# Reading antibody mutations against a bacterial ABM domain-containing protein

The target is a bacterial ABM domain-containing protein: MSVCRITTLTMKSKKGADDMVQNYVSTAASKFPEAEQLLQIRADDTTVIAISLYEDYAAMERADAQRNQSIDTNNDIESVDKKVGTVELNHS

The starting antibody Fv, numbered sequentially along each of its heavy (H:) and light (L:) chains, is: VH: QVQLQQSGPRLVRPSQTLSLTCAISGDSITAGLYSWSWIRQSPSRGLEWLGRTIVAPFRYNDYAVSVKSRITVNPDTSRNQFTLQLNSVTPEDTALYYCARYDVLSLYFVFEYWGQGTLVTVSS VL: QSALTQPASVSGSPGQSITISCTGTSSDIGDYDQVTWYQQHPDKAPKVLLYNVSKRPSGVSSRFSGSKSGNTASLTISGLQAEDQADYHCSSYAAAANVVFGGGTKLTVL

This is the structural model for those sequences.
Amino acid sequence: MSVCRITTLTMKSKKGADDMVQNYVSTAASKFPEAEQLLQIRADDTTVIAISLYEDYAAMERADAQRNQSIDTNNDIESVDKKVGTVELNHS
Amino acid sequence: QVQLQQSGPRLVRPSQTLSLTCAISGDSITAGLYSWSWIRQSPSRGLEWLGRTIVAPFRYNDYAVSVKSRITVNPDTSRNQFTLQLNSVTPEDTALYYCARYDVLSLYFVFEYWGQGTLVTVSS
Amino acid sequence: QSALTQPASVSGSPGQSITISCTGTSSDIGDYDQVTWYQQHPDKAPKVLLYNVSKRPSGVSSRFSGSKSGNTASLTISGLQAEDQADYHCSSYAAAANVVFGGGTKLTVL
Repeated sequence: MSVCRITTLTMKSKKGADDMVQNYVSTAASKFPEAEQLLQIRADDTTVIAISLYEDYAAMERADAQRNQSIDTNNDIESVDKKVGTVELNHS
Repeated sequence: QVQLQQSGPRLVRPSQTLSLTCAISGDSITAGLYSWSWIRQSPSRGLEWLGRTIVAPFRYNDYAVSVKSRITVNPDTSRNQFTLQLNSVTPEDTALYYCARYDVLSLYFVFEYWGQGTLVTVSS
Repeated sequence: QSALTQPASVSGSPGQSITISCTGTSSDIGDYDQVTWYQQHPDKAPKVLLYNVSKRPSGVSSRFSGSKSGNTASLTISGLQAEDQADYHCSSYAAAANVVFGGGTKLTVL
């Protein structure tokens, strides 16, 4: 059963958000090869939302182990909110 | 304060099922996205993760390859506890068994809470 | 046959510094910073000493420090004290196995 991870990052500045988005856009597909889907959403000047789908919690944990290091070392982040849920509908 | 209290028999015969219970106090088994694990310890193998249950928001179990064919971990949300069942035990399953929890959302994979340990001997 | 390799024992005298190594592979310690050290006194459950390679939980002495280079993590205990005599376990996240542990190291304070 696929799981969805939603990470909402509130950045200290627009520049911090711009840099975060650009880095994610350029690197995420190769860095997280197990993701069934990756979305990076710019909600406003300082709010970035990452949505990713994985086949199970274990696949998510493998990807999150890599991403958690990046979040921990980024001084431009004001706050982080994380949610995980099961994918009940996936339509494209 | 979260506490994990273990119970279960300390002597099991070969070929039978080892069953242990971990009762949780100070938090609900469904209060967060937690990995509720069983870990055992022996002089020859050290600490060995056996398996886990994740209960909320959706039930998920996974098990170590070494025991996958014999192990079940079950939550009991009404009693705020979870159990280990290990089938077809041999003397090599003799160990000190711990239950332990880590917070999946923390992403540090740190077992911050451990039960007191239960020494289980498998012998005739 | 632990996934992570630790020395079986180390010893030191009070006031000295000692280092305990924990060696894995690129699939665990090499690729991930989710390395934890546990201290275990006789008849007690393991207790978190360091997490995320080098972070200390509240209440843990600054005499304990951690580092990582390549596939090897290290725990350093400075100013060794009698109460540091215990077993020390490393663990790491591992892509194929969730959490893996070292075989443990018995520290003797002489």

All structures and binding effects here are predictions, so experiments might show something different.

## Variant 1: H:p.Tyr60Leu

Can leucine replace this CDR-H2 tyrosine?

Result: Computed binding goes down from the starting design, our baseline. H:Tyr60 lies against target Asp56 and Tyr57 (target residues carry no prefix) and hydrogen-bonds to Asp56. Leucine's side chain cannot form that bond, a possible cause, although the variant has no reliable bound structure to check.

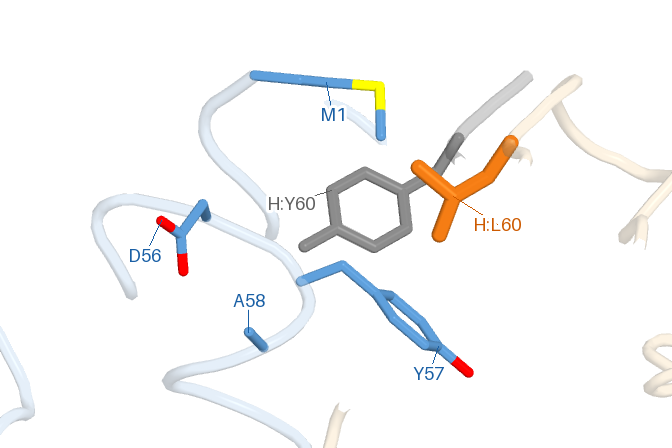
H:p.Tyr60Leu, with the old side chain gray, the new one orange, and target residues including Asp56 and Tyr57 blue. The close-ups each come from a single predicted structure, whose polar contacts are dashed; the text counts only contacts that most of the models share.

## Variant 2: H:p.Tyr60Arg

What about arginine at the same position?

Result: Affinity is expected to fall sharply. The complex cannot be modelled with confidence, but a nearby Asp56 is apparently not enough to make a long, positive side chain fit.

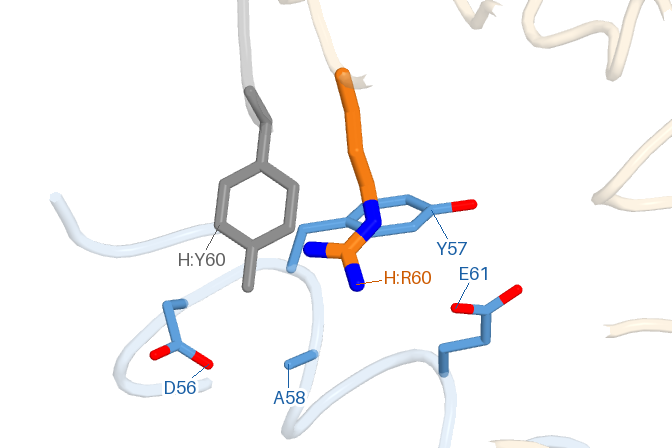
H:p.Tyr60Arg with target Asp56, Tyr57 and Glu61.

## Variant 3: H:p.Leu33Trp/H:p.Tyr60Met

How does methionine fare there, together with tryptophan in CDR-H1?

Result: Computed binding goes far down. In the baseline, H:Leu33 rests against Tyr57 and Val84. Tryptophan may crowd that spot, and methionine lacks tyrosine's hydroxyl, but with simultaneous mutations and no dependable structure, neither can be singled out.

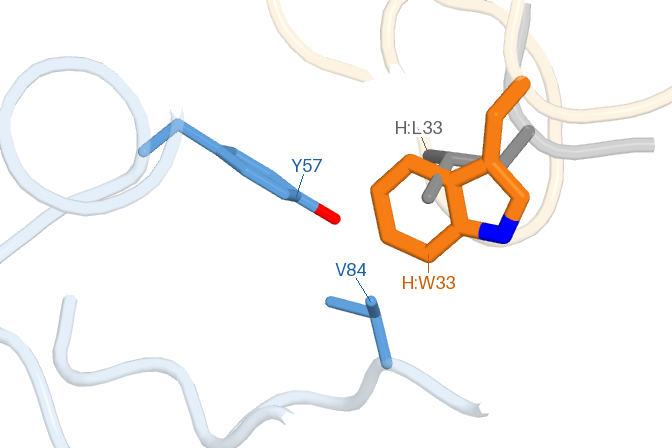
H:p.Leu33Trp with target Tyr57 and Val84.

## Variant 4: L:p.Tyr93Phe

What happens when this CDR-L3 ring loses its hydroxyl?

Result: The mutation is expected to enhance affinity, and it enters the baseline. Tyrosine touches Glu61, Arg62 and Ala65 on a target helix and hydrogen-bonds to the Arg62 backbone; phenylalanine keeps only the Glu61 contact. Elsewhere, H:Ser106 gains a backbone hydrogen bond to Asn68 and H:Leu107 reaches Asp72, while L:Gln34 loses its bond to the Ala65 backbone. The benefit may come from this resettling.

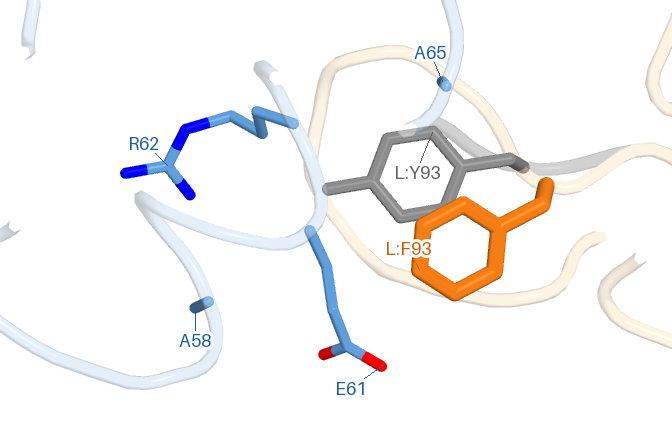
L:p.Tyr93Phe with target Glu61, Arg62 and Ala65.

## Variant 5: H:p.Val104Asp

What does a negative charge do at this CDR-H3 position?

Result: Computed binding holds about level, so the baseline keeps valine. Valine touches Glu61, whereas aspartate contacts and hydrogen-bonds to Tyr57 but puts its charge near the negative Glu61. H:Tyr102 also loses its bond to Glu61, so gains and costs plausibly cancel.

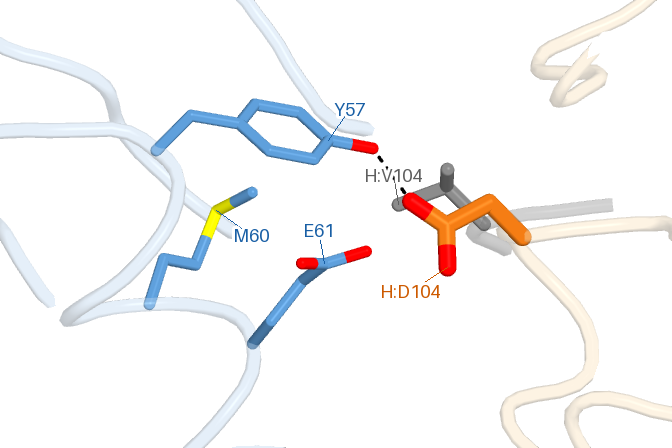
H:p.Val104Asp with target Tyr57 and Glu61.

## Variant 6: H:p.Tyr60Gln

Can glutamine stand in for the CDR-H2 tyrosine?

Result: Predicted affinity is about the same, and tyrosine stays. Glutamine still lies against Asp56 and Tyr57, with a hydrogen bond to the Tyr57 backbone replacing that to Asp56. Alongside the earlier substitutions, this suggests that an uncharged, hydrogen-bonding side chain matters more here than a ring.

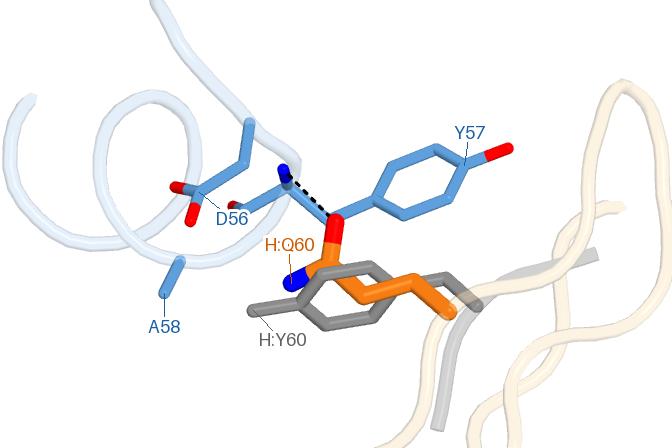
H:p.Tyr60Gln with target Asp56 and Tyr57.

## Variant 7: H:p.Phe58Trp/L:p.Tyr32Arg

What follows from a larger ring in CDR-H2 and a positive charge in CDR-L1?

Result: The pair is expected to reduce affinity greatly. In the baseline, H:Phe58 nestles against Val3, Tyr57 and Thr86, and L:Tyr32 covers Ala65 and Gln66. Either replacement could spoil a close fit, but no trustworthy structure emerges to tell which.

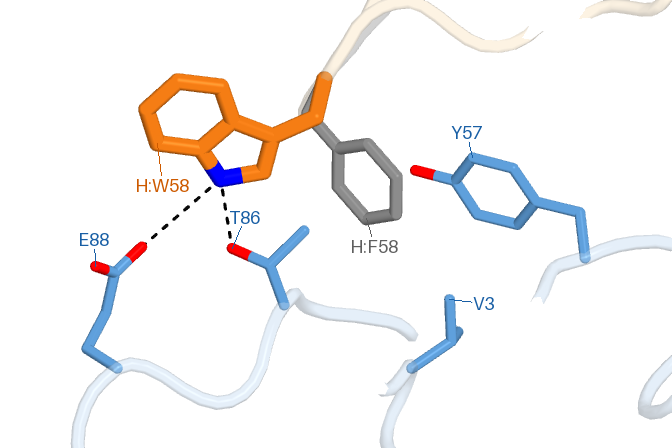
H:p.Phe58Trp with target Val3, Tyr57 and Thr86.

## Variant 8: H:p.Tyr102Arg

How does arginine compare with tyrosine here in CDR-H3?

Result: Computed binding goes up markedly, making this the baseline. Tyrosine's hydrogen bond to Glu61 becomes a salt bridge, and that charge pairing probably drives the gain. H:Phe58 also reaches Val84 and L:Tyr32 reaches Gln69, although some heavy-chain contacts with Asp56 and Tyr57 disappear.

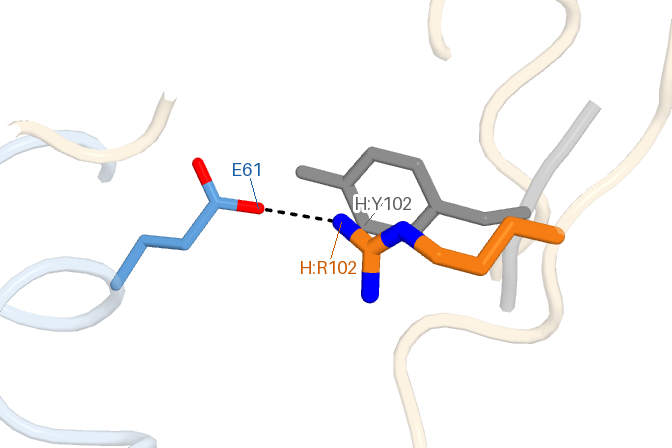
H:p.Tyr102Arg with target Glu61.

## Variant 9: H:p.Val104Asp/H:p.Leu107Ile

What if the CDR-H3 aspartate returns, with isoleucine further along the loop?

Result: Together they are expected to enhance affinity, and both are carried forward. H:Ile107 keeps leucine's contacts with Asn68 and Ile71, adding contact with Asp72 and a backbone hydrogen bond to Asn68. H:Asp104 gives up the Tyr57 contact that valine now makes and gains a backbone bond to Lys82, though it again sits near Glu61. Aspartate alone makes little difference in variant 5, but that baseline lacks H:Arg102, so the credit stays with the pair.

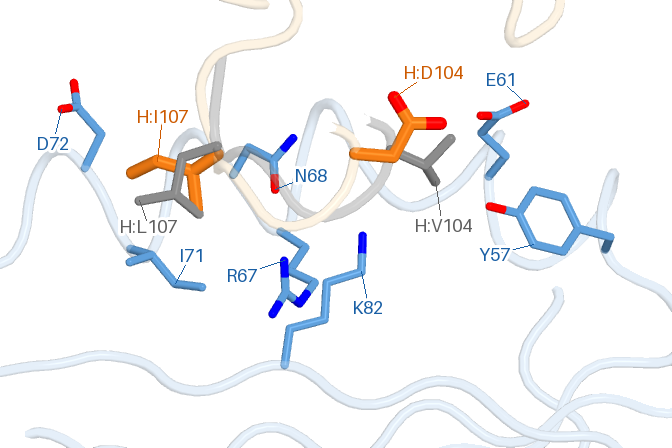
H:p.Val104Asp/H:p.Leu107Ile with target Glu61, Asn68, Ile71, Asp72 and Lys82.

## Variant 10: L:p.Asp33Asn

Does the charge on this CDR-L1 residue matter?

Result: Computed binding barely moves, and aspartate remains. Both residues make a backbone hydrogen bond to Gln69. Asparagine trades close packing for further hydrogen bonding there, while L:Tyr32 loses touch with Gln69, apparently an even exchange.

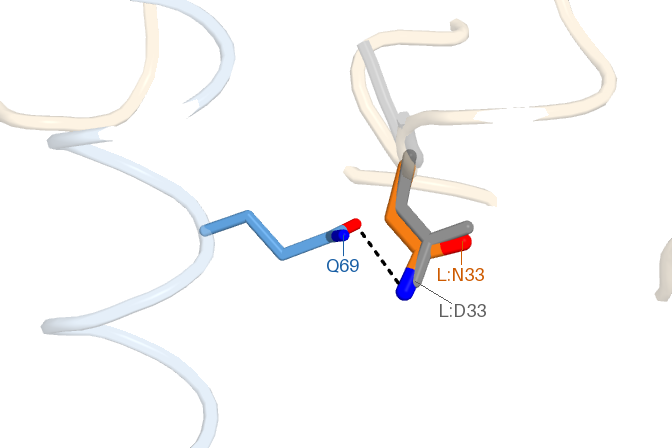
L:p.Asp33Asn with target Gln69.

## Variant 11: L:p.Gln34Asp

How does aspartate fare one position along?

Result: Predicted affinity drops. Glutamine only grazes Ala65, Asn68 and Gln69, and the shorter aspartate grazes just Ala65; L:Phe93 also loses contact with Asp64. Such light contacts explain little, but added negative charge facing an acidic helix may be unfavorable.

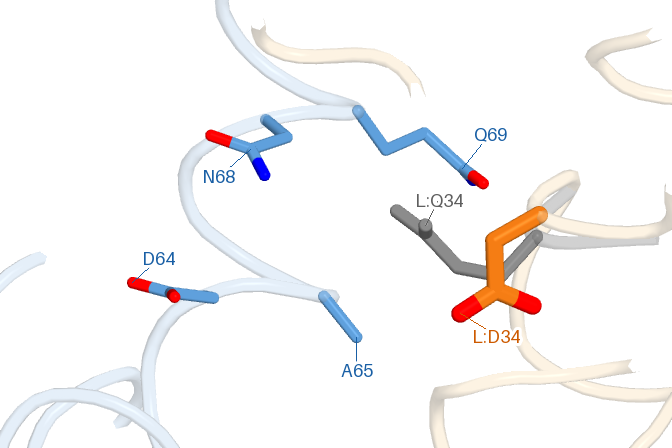
L:p.Gln34Asp with target Asp64, Ala65, Asn68 and Gln69.

## Variant 12: H:p.Ser106Tyr

What happens when a small CDR-H3 serine becomes tyrosine?

Result: Computed binding goes down steeply. Serine has no lasting target contact, while tyrosine leans on Lys82 and hydrogen-bonds to its backbone. However, the antibody shifts: despite new contacts elsewhere, H:Asp104 loses its bond to Lys82 and H:Ile107 its packing against Asn68 and Ile71. The added bulk seems to cost more than it supplies.

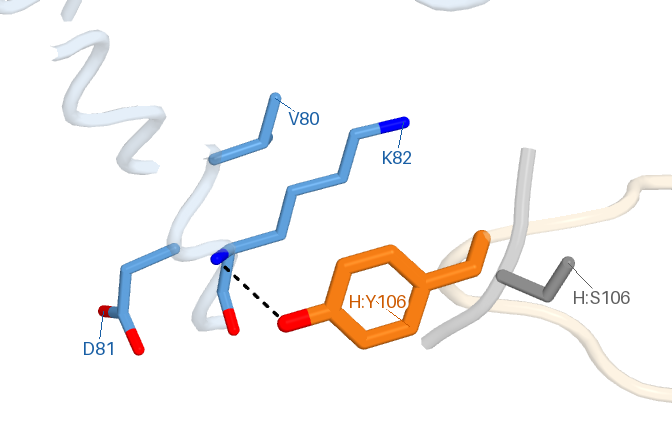
H:p.Ser106Tyr with target Val80, Asp81 and Lys82.

## Variant 13: L:p.Lys55Arg

Does it matter which positive residue occupies this CDR-L2 site?

Result: No clear change in affinity is expected, so lysine stays. Both form a salt bridge with Asp72, suggesting that either shape can deliver the charge.

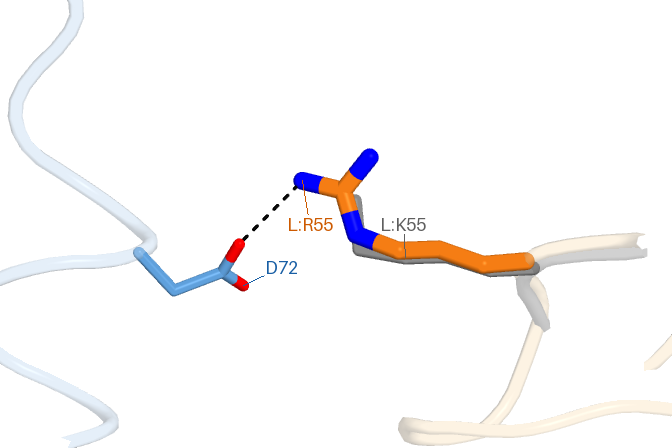
L:p.Lys55Arg with target Asp72.

## Variant 14: H:p.Tyr108Lys

What does lysine do in place of this CDR-H3 tyrosine?

Result: It is expected to reduce affinity. Tyrosine rests against Asp72 and hydrogen-bonds to it. Lysine could in principle pair with that acid, yet it makes no stable contact with the target.

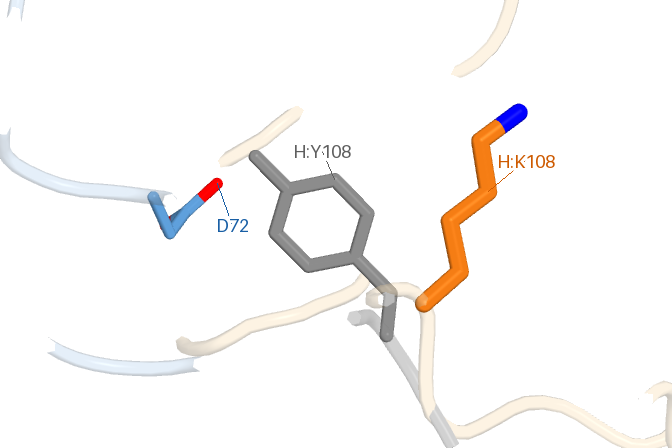
H:p.Tyr108Lys with target Asp72.

## Variant 15: H:p.Tyr108Asp

And the opposite charge?

Result: Computed binding goes down here too, and tyrosine is retained. Aspartate makes no persistent target contact, and neighboring contacts rearrange, with H:Asp104 losing its bond to Lys82. Since both charges lose, tyrosine's ring and hydroxyl are likely what suit this site.

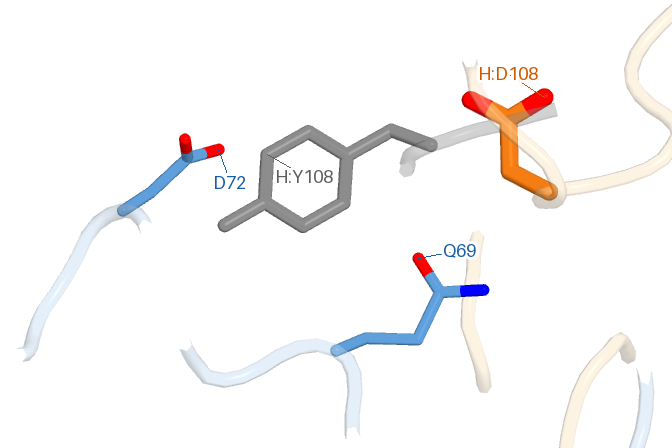
H:p.Tyr108Asp with target Gln69 and Asp72.

## Variant 16: L:p.Phe93Tyr

What does restoring the CDR-L3 hydroxyl do in the present baseline?

Result: Computed binding is essentially unchanged, and phenylalanine stays. It contacts Glu61 and Asp64, whereas tyrosine merely brushes Asp64, so the contacts do not explain the tie. Phenylalanine's earlier advantage may depend on the surrounding residues.

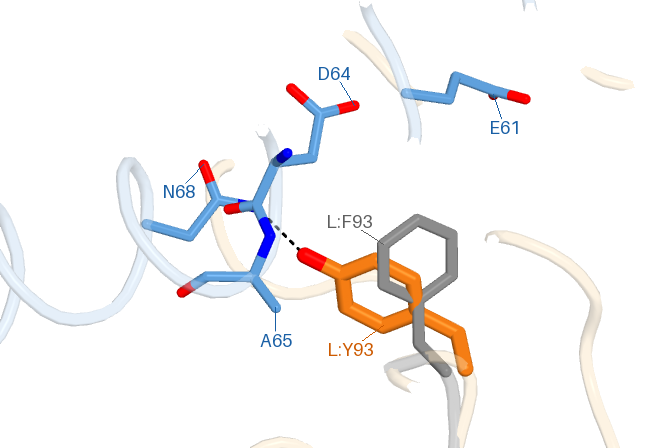
L:p.Phe93Tyr with target Glu61 and Asp64.

## The resulting design

The best design carries H:p.Tyr102Arg/H:p.Val104Asp/H:p.Leu107Ile/L:p.Tyr93Phe. Its interface is modelled with confidence, and its computed binding is far above that of the start.

Its sequence is: VH: QVQLQQSGPRLVRPSQTLSLTCAISGDSITAGLYSWSWIRQSPSRGLEWLGRTIVAPFRYNDYAVSVKSRITVNPDTSRNQFTLQLNSVTPEDTALYYCARRDDLSIYFVFEYWGQGTLVTVSS VL: QSALTQPASVSGSPGQSITISCTGTSSDIGDYDQVTWYQQHPDKAPKVLLYNVSKRPSGVSSRFSGSKSGNTASLTISGLQAEDQADYHCSSFAAAANVVFGGGTKLTVL

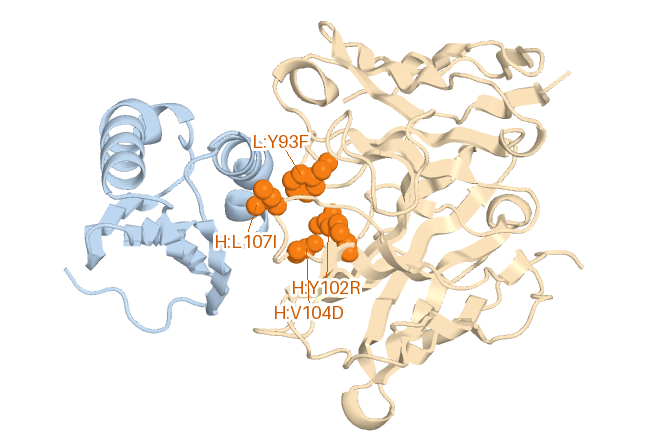
The final complex, with the target pale blue, the binder pale orange and side chains that differ from the start as orange spheres.

## What this target wants from a binder

The predictions favor well-placed partners for the target's acidic helix. Glu61 takes salt bridges from H:Arg52 and H:Arg102, the latter giving the largest computed gain. Asp72 pairs with lysine or arginine at L:55 and hydrogen-bonds with L:Asn52 and H:Tyr108, where tyrosine is preferred over lysine or aspartate.

Around these, the favored design places hydrophobic or aromatic side chains: H:Phe58 against Val3, Tyr57 and the Val84–Thr86 strand, H:Leu33 against Val84, H:Ile107 against Asn68 and Ile71, and L:Tyr32 along the helix. H:60 suits an uncharged hydrogen-bonding residue, tyrosine or glutamine, and L:93 accepts phenylalanine or tyrosine in the final setting.

The predictions argue against leucine or arginine at H:60, a bulky ring at H:106 and aspartate at L:34. They also disfavor H:p.Leu33Trp/H:p.Tyr60Met and H:p.Phe58Trp/L:p.Tyr32Arg, though those mutations are judged only as pairs.